Substitutions in a helical minibinder against D,D-heptose 1,7-bisphosphate phosphatase

A phenylalanine on a loop marks the site studied on the Bacteroidota D,D-heptose 1,7-bisphosphate phosphatase. All structures and effects on binding were computed, and none was measured.

Target sequence: MRPVLFIDRDGVVLQEPPTDFQIDSISKTSFVKGSISALAQIASSFDYYKVMVTNQDGLGTDSYPEETFFPFHNLMLRTLEGEGFVFDEMIIDRTFASENQPTRKPGTALLQHFFNTAQFDLTRSFVIGDRWSDIQLAKNLGCKAI

Starting binder: QEELEEALEEIKEEAMDIIDKLAEVFQKKIEEAGDDEEKRKTYIQAFLNILVYIADIAKERRRRIQ

This is the structural model for those sequences.
């Protein structure tokens, strides 16, 4: 039974761009200071199941084409892997906030398998994220918010 | 070999117990910060820095028994 670390991408791993919340080019972002080092240390030292949970409004539509998102997203993943960190799962919601879908944080529709207490220990798990939706997600999962 | 593996696992579990207690403290601080985004970001960064420190200590403890 493994504790889970739910990690937001934007604001935790990558800096959010100040204007439009889309990281759709290399020039818009960088890693949050110390994030690569911290994540690498967590992976090498502890036995957390590591999950990215991110809301990416409109991904796959004309307003946010996949071809602008994935090159840098995949570079981020390769950079982390080179330092020894790999996400075990990546949960990406693509819906706009106005759609009010339960798949978008703080909804848990894409996270239901984490309620299996034979596999995961949510009482020793936590969500790391800088937005209200991350705090409410932790409450909805029954784990701690950081 | 079996004794060493048990000792290595105990070091990891002790460190994760400390992280659990730390997370409880930081969750309260983040809740107390409310809408203060800068304070929440500061607490998140502090939590991650202390996690790195706990990881470094656990690595050194494992190195010493090997």
């Amino acid at each position: 039974m493994r504790p889970v670390l739910f990690i937001d991408r934007d604001g935790v791993v990558l800096q959010e761009p100040p204007t439009d919340f889309q990281i759709d080019s290399i020039s818009k972002t960088s890693f949050v200071k110390g994030s690569i080092s911290a994540l690498a240390q967590i992976a090498s030292s502890f036995d957390y199941y590591k999950v990215m949970v991110t809301n990416q409004d409109g991904l796959g539509t004309d307003s946010y084409p996949e071809e602008t998102f994935f090159p840098f997203h995949n570079l981020m993943l390769r950079t982390l892997e080179g330092e020894g960190f790999v996400f075990d799962e990546m949960i990406i919601d693509r819906t706009f906030a106005s759609e009010n879908q339960p798949t978008r944080k703080p909804g848990t529709a894409l996270l239901q398998h984490f309620f299996n207490t034979a596999q995961f220990d949510l009482t020793r798990s936590f969500v790391i994220g800088d937005r209200w939706s991350d705090i409410q997600l932790a409450k909805n999962l029954g784990c701690k918010a950081i | 070999q079996e004794e060493l593996e048990e000792a290595l696992e105990e070091i990891k579990e002790e460190a994760m117990d400390i992280i659990d207690k730390l997370a409880e403290v930081f969750q309260k601080k983040i809740e107390e910060a409310g809408d203060d985004e800068e304070k929440r970001k500061t607490y998140i960064q502090a939590f991650l820095n202390i996690l790195v420190y706990i990881a470094d200590i656990a690595k050194e403890r494992r190195r010493r028994i090997q």

Two binder helices lay across this residue, target F46, and nearby hydrophobic strands. Below, target residues are labelled as such, and all others belong to the binder. Each variant was built on the running best and compared with it.

(1) D17E/F26V/F47T. D17 had formed a salt bridge with target R124, F26 had grazed target I146, and F47 had rested on target F126 and I146. Carrying these substitutions, the binder was predicted to attach less firmly, and they were dropped. V26 packed against target I146, but E17 had no stable partner and T47 lost target F126. Either loss may have mattered.

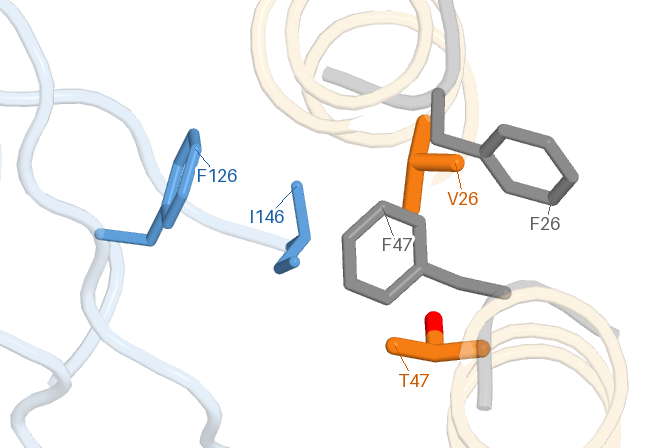
F47T and F26V near target F126 and I146, with old side chains gray, new ones orange and target residues blue. Only one of the repeated predictions is pictured each time, with dashes for its possible hydrogen bonds; only those that persist from model to model count as bonds in the text.

(2) E13M/F47V/L48K. E13 had paired with target R124, F47 had covered target F126 and I146, and L48 had brushed target A38 and I128. Given these changes, the model expected greatly diminished binding, and none was kept. No reliable pose emerged. Lost packing and a charge beside hydrophobic residues were plausible causes.

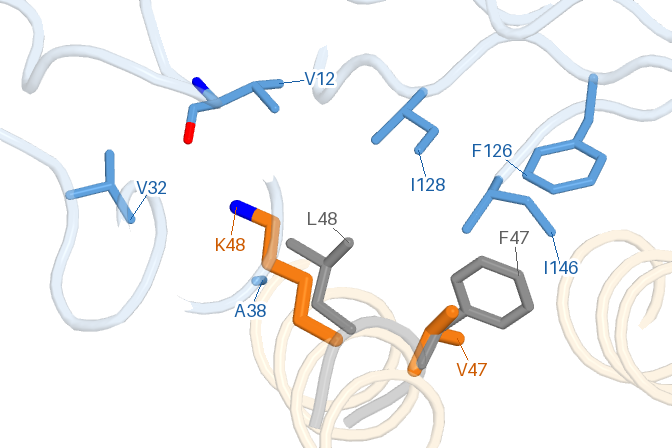
F47V and L48K near target A38, F126, I128 and I146, with the variant laid onto the earlier pose.

(3) F47W/D56N. F47 had contacted target F126 and I146, and D56 had hydrogen-bonded to target Q41. For this pair, predicted binding became far worse, and the running best stood. W47 lost target F126 despite its larger ring, and both N56 and K59 lacked hydrogen bonds to target Q41. Ring shape may have mattered more than area.

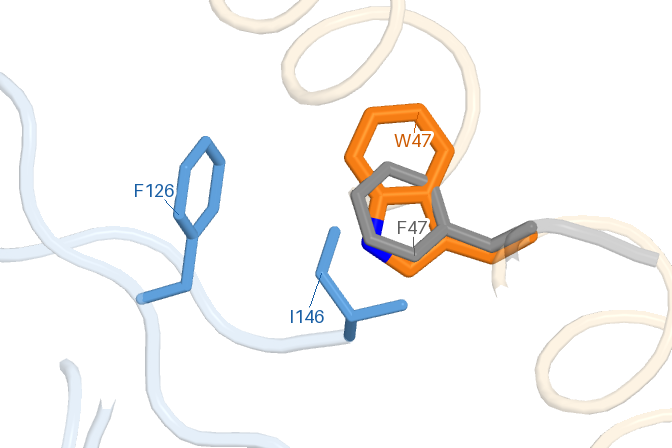
F47W beside target F126 and I146.

(4) F47W/A55R. F47 had lain on target F126 and I146, and A55 against target Q41 and F46. The model estimated that the pair sharply diminished binding, and it was discarded. The complex could not be placed with confidence. Arginine may have crowded a close approach, although W47 was also suspect.

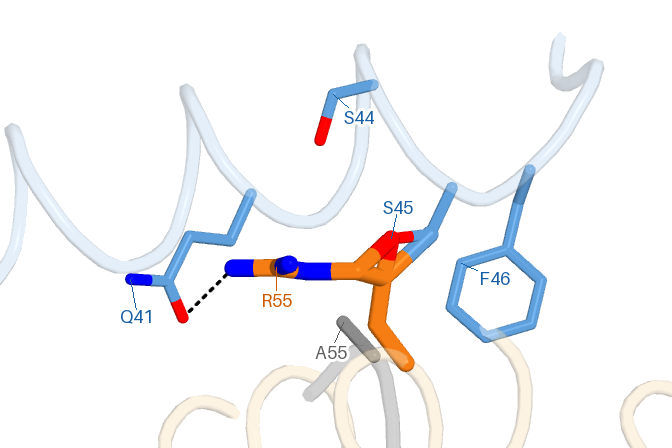
A55R near target Q41, S44, S45 and F46.

(5) L51I/V52I. L51 had touched target I42, and V52 target A38 and Q41. With both isoleucines, the binder was predicted to attach more firmly, and it became the running best. These contacts persisted, I52 added target S37, and L48 settled against target A38. D20 switched its salt bridge from target R124 to target K144. The branched side chains probably fitted the target helix more closely.

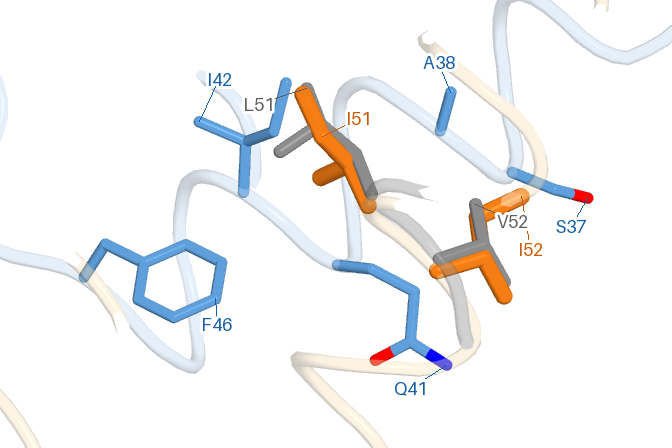
V52I and L51I against target S37, A38, Q41 and I42.

(6) Q27E/I44H/F47K/K59L. Q27 had hydrogen-bonded to the backbone of target A145, and K59 to target Q41 and S44. I44 had touched target D130 and I146, and F47 target F126 and I146. Given this set, much weaker binding was expected, and it was not retained. No credible pose was found. The set removed hydrogen-bond donors and made two hydrophobic positions polar, and either change could have been responsible.

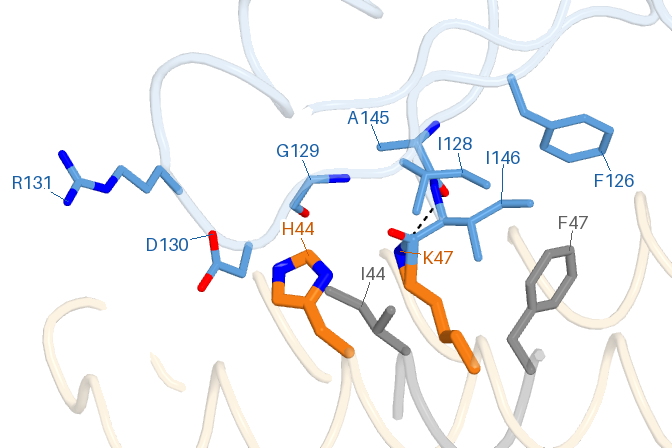
I44H and F47K near target F126, I128, D130 and I146.

(7) D17N/I30V/K41H/L48W. D17 and K41 had formed salt bridges with target R124 and D130, respectively, while I30 had touched target I146, and L48 target A38. Here predicted binding improved, and all four were carried forward. W48 spread over target V12, G34, S35, A38, L39 and I128, and hydrogen-bonded to the backbone of target V12. N17 and H41 kept their partners through hydrogen bonds, and V30 added target I135. The indole probably filled space that leucine had left empty, although its contribution was not isolated.

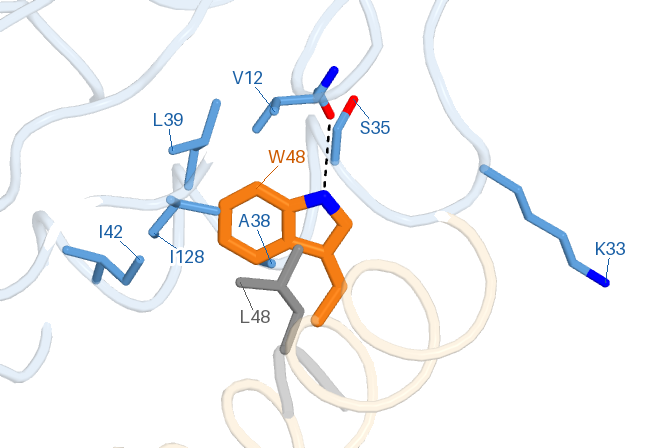
L48W among target V12, S35, A38, L39 and I128.

(8) A15G/E24A/I44T/F47Y. A15 had touched target F46, E24 target K144, I44 target V12 and D130, and F47 target F126, I128 and I146. The model estimated a large loss of binding, and the set was dropped. The pose was too uncertain to interpret, but hydroxyl groups at 44 and 47 may have suited the hydrophobic strands poorly.

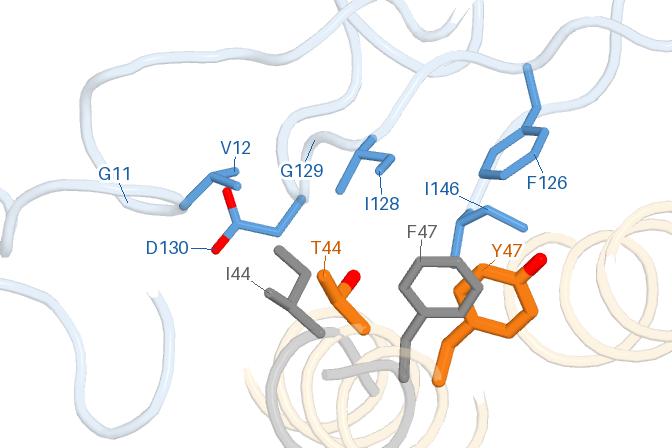
I44T and F47Y near target V12, F126, I128, D130 and I146.

(9) I44L/F47V. I44 had lain against target V12 and D130, and F47 across target F126, I128 and I146. Carrying this pair, the binder was expected to attach far less firmly, leaving the running best unchanged. L44 kept only target V12, and V47 only target I146. Both remained hydrophobic, which suggested that shape and reach also counted.

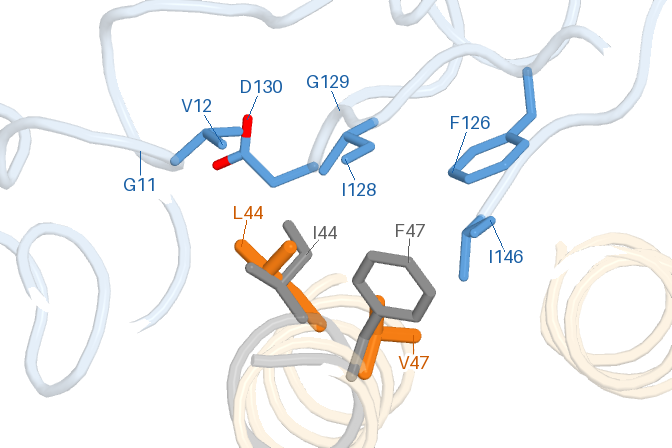
I44L and F47V near target V12, F126, I128, D130 and I146.

(10) A23G/F26I/I54V. A23 had contacted target F126, K144 and I146, F26 target I146, and I54 target F46. Given these smaller residues, the model expected improved binding, and they were adopted. G23 made little contact, while I26 and V54 kept their partners. D20 gained target R124 and I44 gained target I128, although I19 and W48 lost some packing. The helices may have seated better, but the contacts offered no clear explanation.

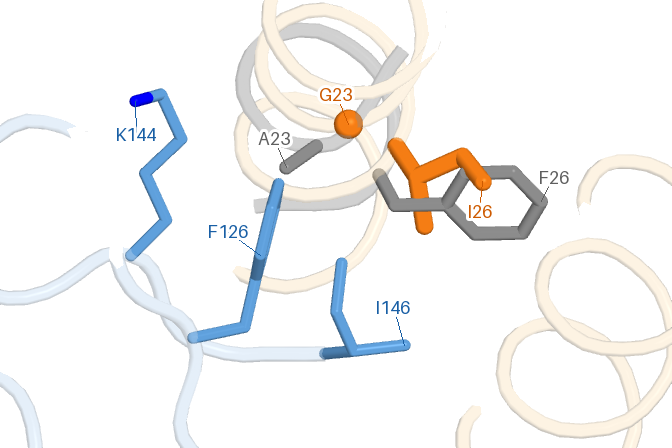
A23G and F26I near target F126, K144 and I146.

(11) E13D/G23W. E13 had paired with target R124, and G23 had skimmed target F126, K144 and I146. In this case predicted binding worsened, and neither was kept. D13 preserved the salt bridge and W23 packed against all three residues, but E24 lost target K144 and I26 lost target I146. The bulky ring may have displaced its neighbours.

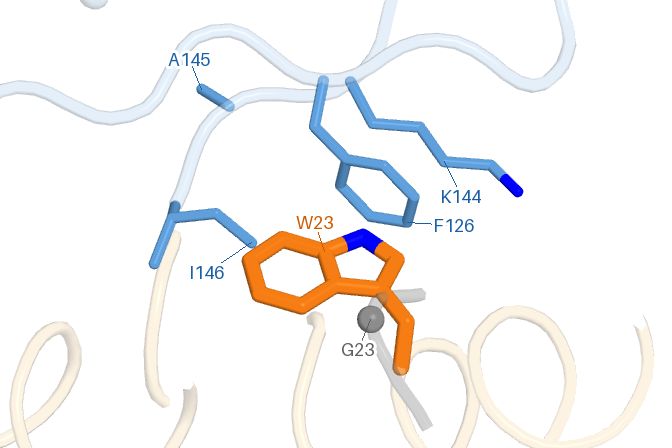
G23W beside target F126, K144 and I146.

(12) M16Y/D20H/E24F/R40L. M16 had touched target P3, F46, D47 and Y48. D20 had formed a salt bridge with target K144, which E24 also touched, and R40 had hydrogen-bonded to the backbone of target D130. The model estimated that the set diminished binding, and it was set aside. Y16 added target R124 and a hydrogen bond to the backbone of target D47, while L40 added target R131 and I135. However, H20 offered target K144 only a hydrogen bond, and W48 lost its bond to target V12. These losses, with less negative charge near the lysine, may have outweighed the gains.

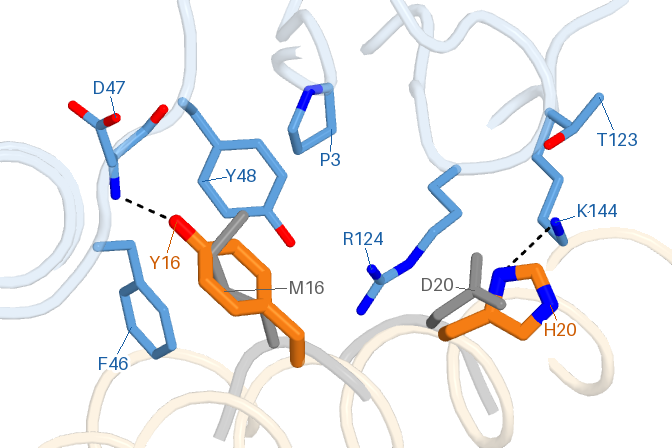
M16Y and D20H near target F46, D47, Y48, R124 and K144.

(13) Q27S/R40Q/A55G. Q27 and R40 had hydrogen-bonded to the backbone of target A145 and D130, respectively, and A55 had touched target Q41 and F46. With these substitutions, firmer attachment was predicted, giving a new running best. S27 kept its hydrogen bond, whereas Q40 retained only packing. The G55 backbone hydrogen-bonded to target S45, and V30 gained target A145. Shorter side chains may have allowed a closer approach.

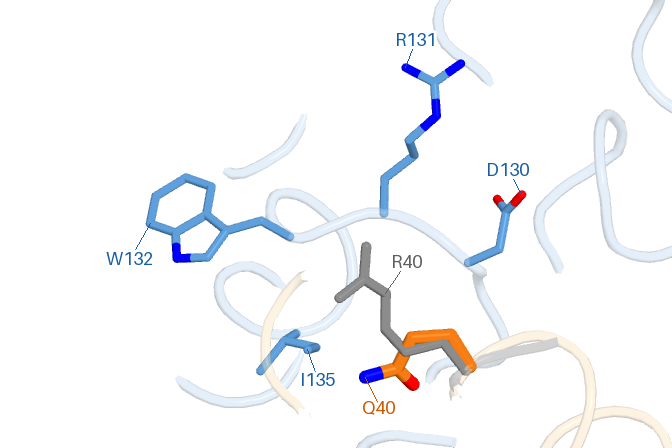
R40Q near target D130, R131 and I135.

(14) D20E/V30F/F47Y/D56S. D20 had paired with target K144, and D56 had hydrogen-bonded to target Q41. V30 had touched target I135, A145 and I146, and F47 target F126, I128 and I146. Given these changes, the model expected greatly reduced binding, and they were discarded. No dependable pose resulted. Crowding by F30 or burial of the Y47 hydroxyl could have contributed.

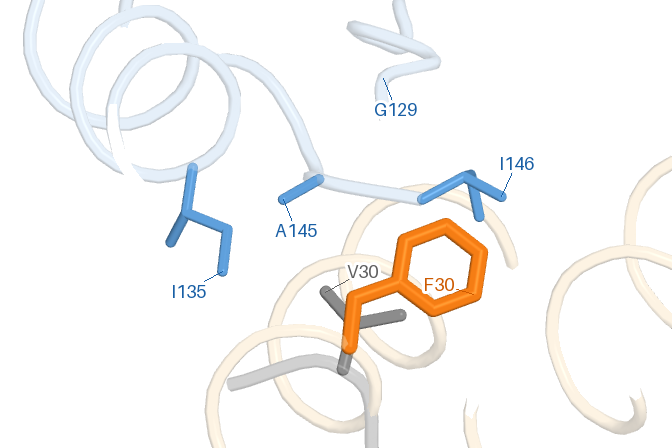
V30F near target I135, A145 and I146, with the variant laid onto the earlier pose.

(15) I44E/G55A/K59R. I44 had contacted target I128, G129, D130 and I146. G55 had hydrogen-bonded to target S45, and K59 to target Q41 and S44. For this set, predicted binding became far worse, and the running best stood. E44 only grazed target D130, A55 touched target Q41 without the former bond, and R59 lost both hydrogen bonds. Glutamate probably sacrificed hydrophobic packing while facing a like charge.

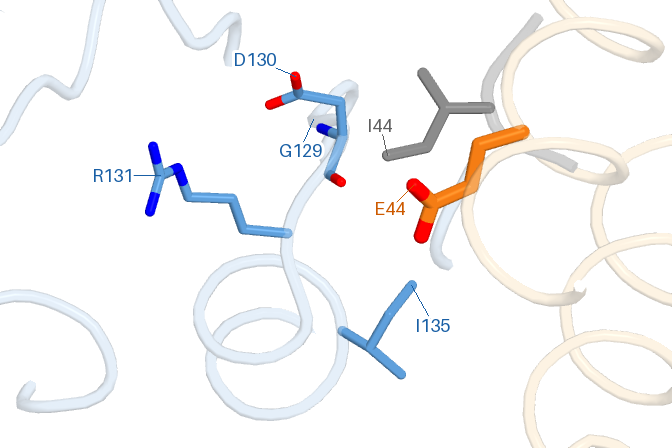
I44E near target G129, D130 and R131, with the old binder laid onto the new pose.

(16) E13R/D20N/I44Y. E13 and D20 had formed salt bridges with target R124 and K144, respectively, and I44 had touched target I128, G129, D130 and I146. The model estimated that the set weakened binding, and it was dropped. R13 had no lasting contact, N20 traded its salt bridge for a hydrogen bond, and Y44 kept only target I128. Lost charge pairing and poorer packing probably both contributed.

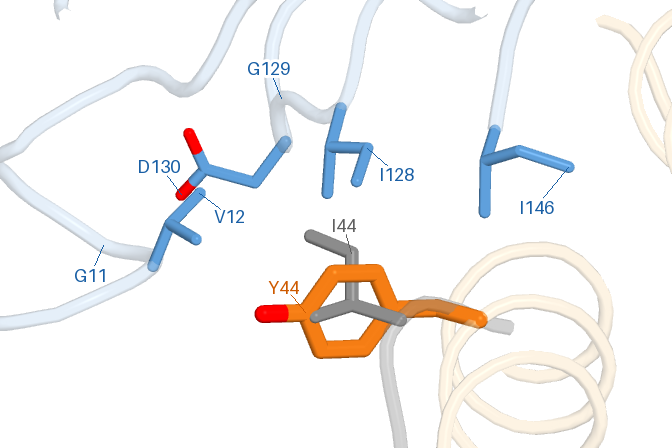
I44Y near target I128, G129, D130 and I146.

Variant 13, which included the substitutions of variants 5, 7 and 10, was the best overall. Its modelled interface was confident, and its predicted binding far exceeded that of the starting design.

Final binder: QEELEEALEEIKEEAMNIIDKLGEVISKKVEEAGDDEEKQHTYIQAFWNIIIYVGDIAKERRRRIQ

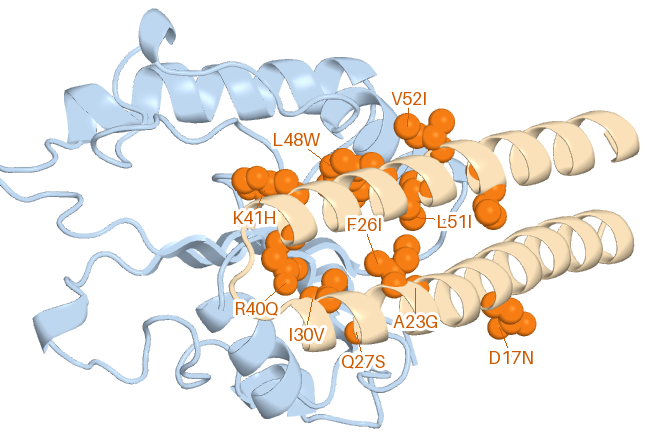
The final complex, with the target pale blue, the binder pale orange and side chains that differ from the start as orange spheres.

The predictions favored a hydrophobic centre, with F47 over target F126, I128 and I146, I44 beside it, and W48 reaching target V12 and A38. Every variant that replaced F47 or I44 fared worse, although neither was changed alone. Isoleucines at 51 and 52 suited the target helix, while M16, I19 and V54 covered target F46. Small residues were favored at 23, 27 and 55, and modest branched ones at 26 and 30. At the rim, the preferred design kept acidic E13 and D20 facing target R124 and K144, with hydrogen bonds from N17 to target R124, H41 to target D130, and D56 and K59 to target Q41. The predictions argued against charges or hydroxyls at 44 and 47, bulk at 23, 30 and 55, and loss of the acidic rim residues.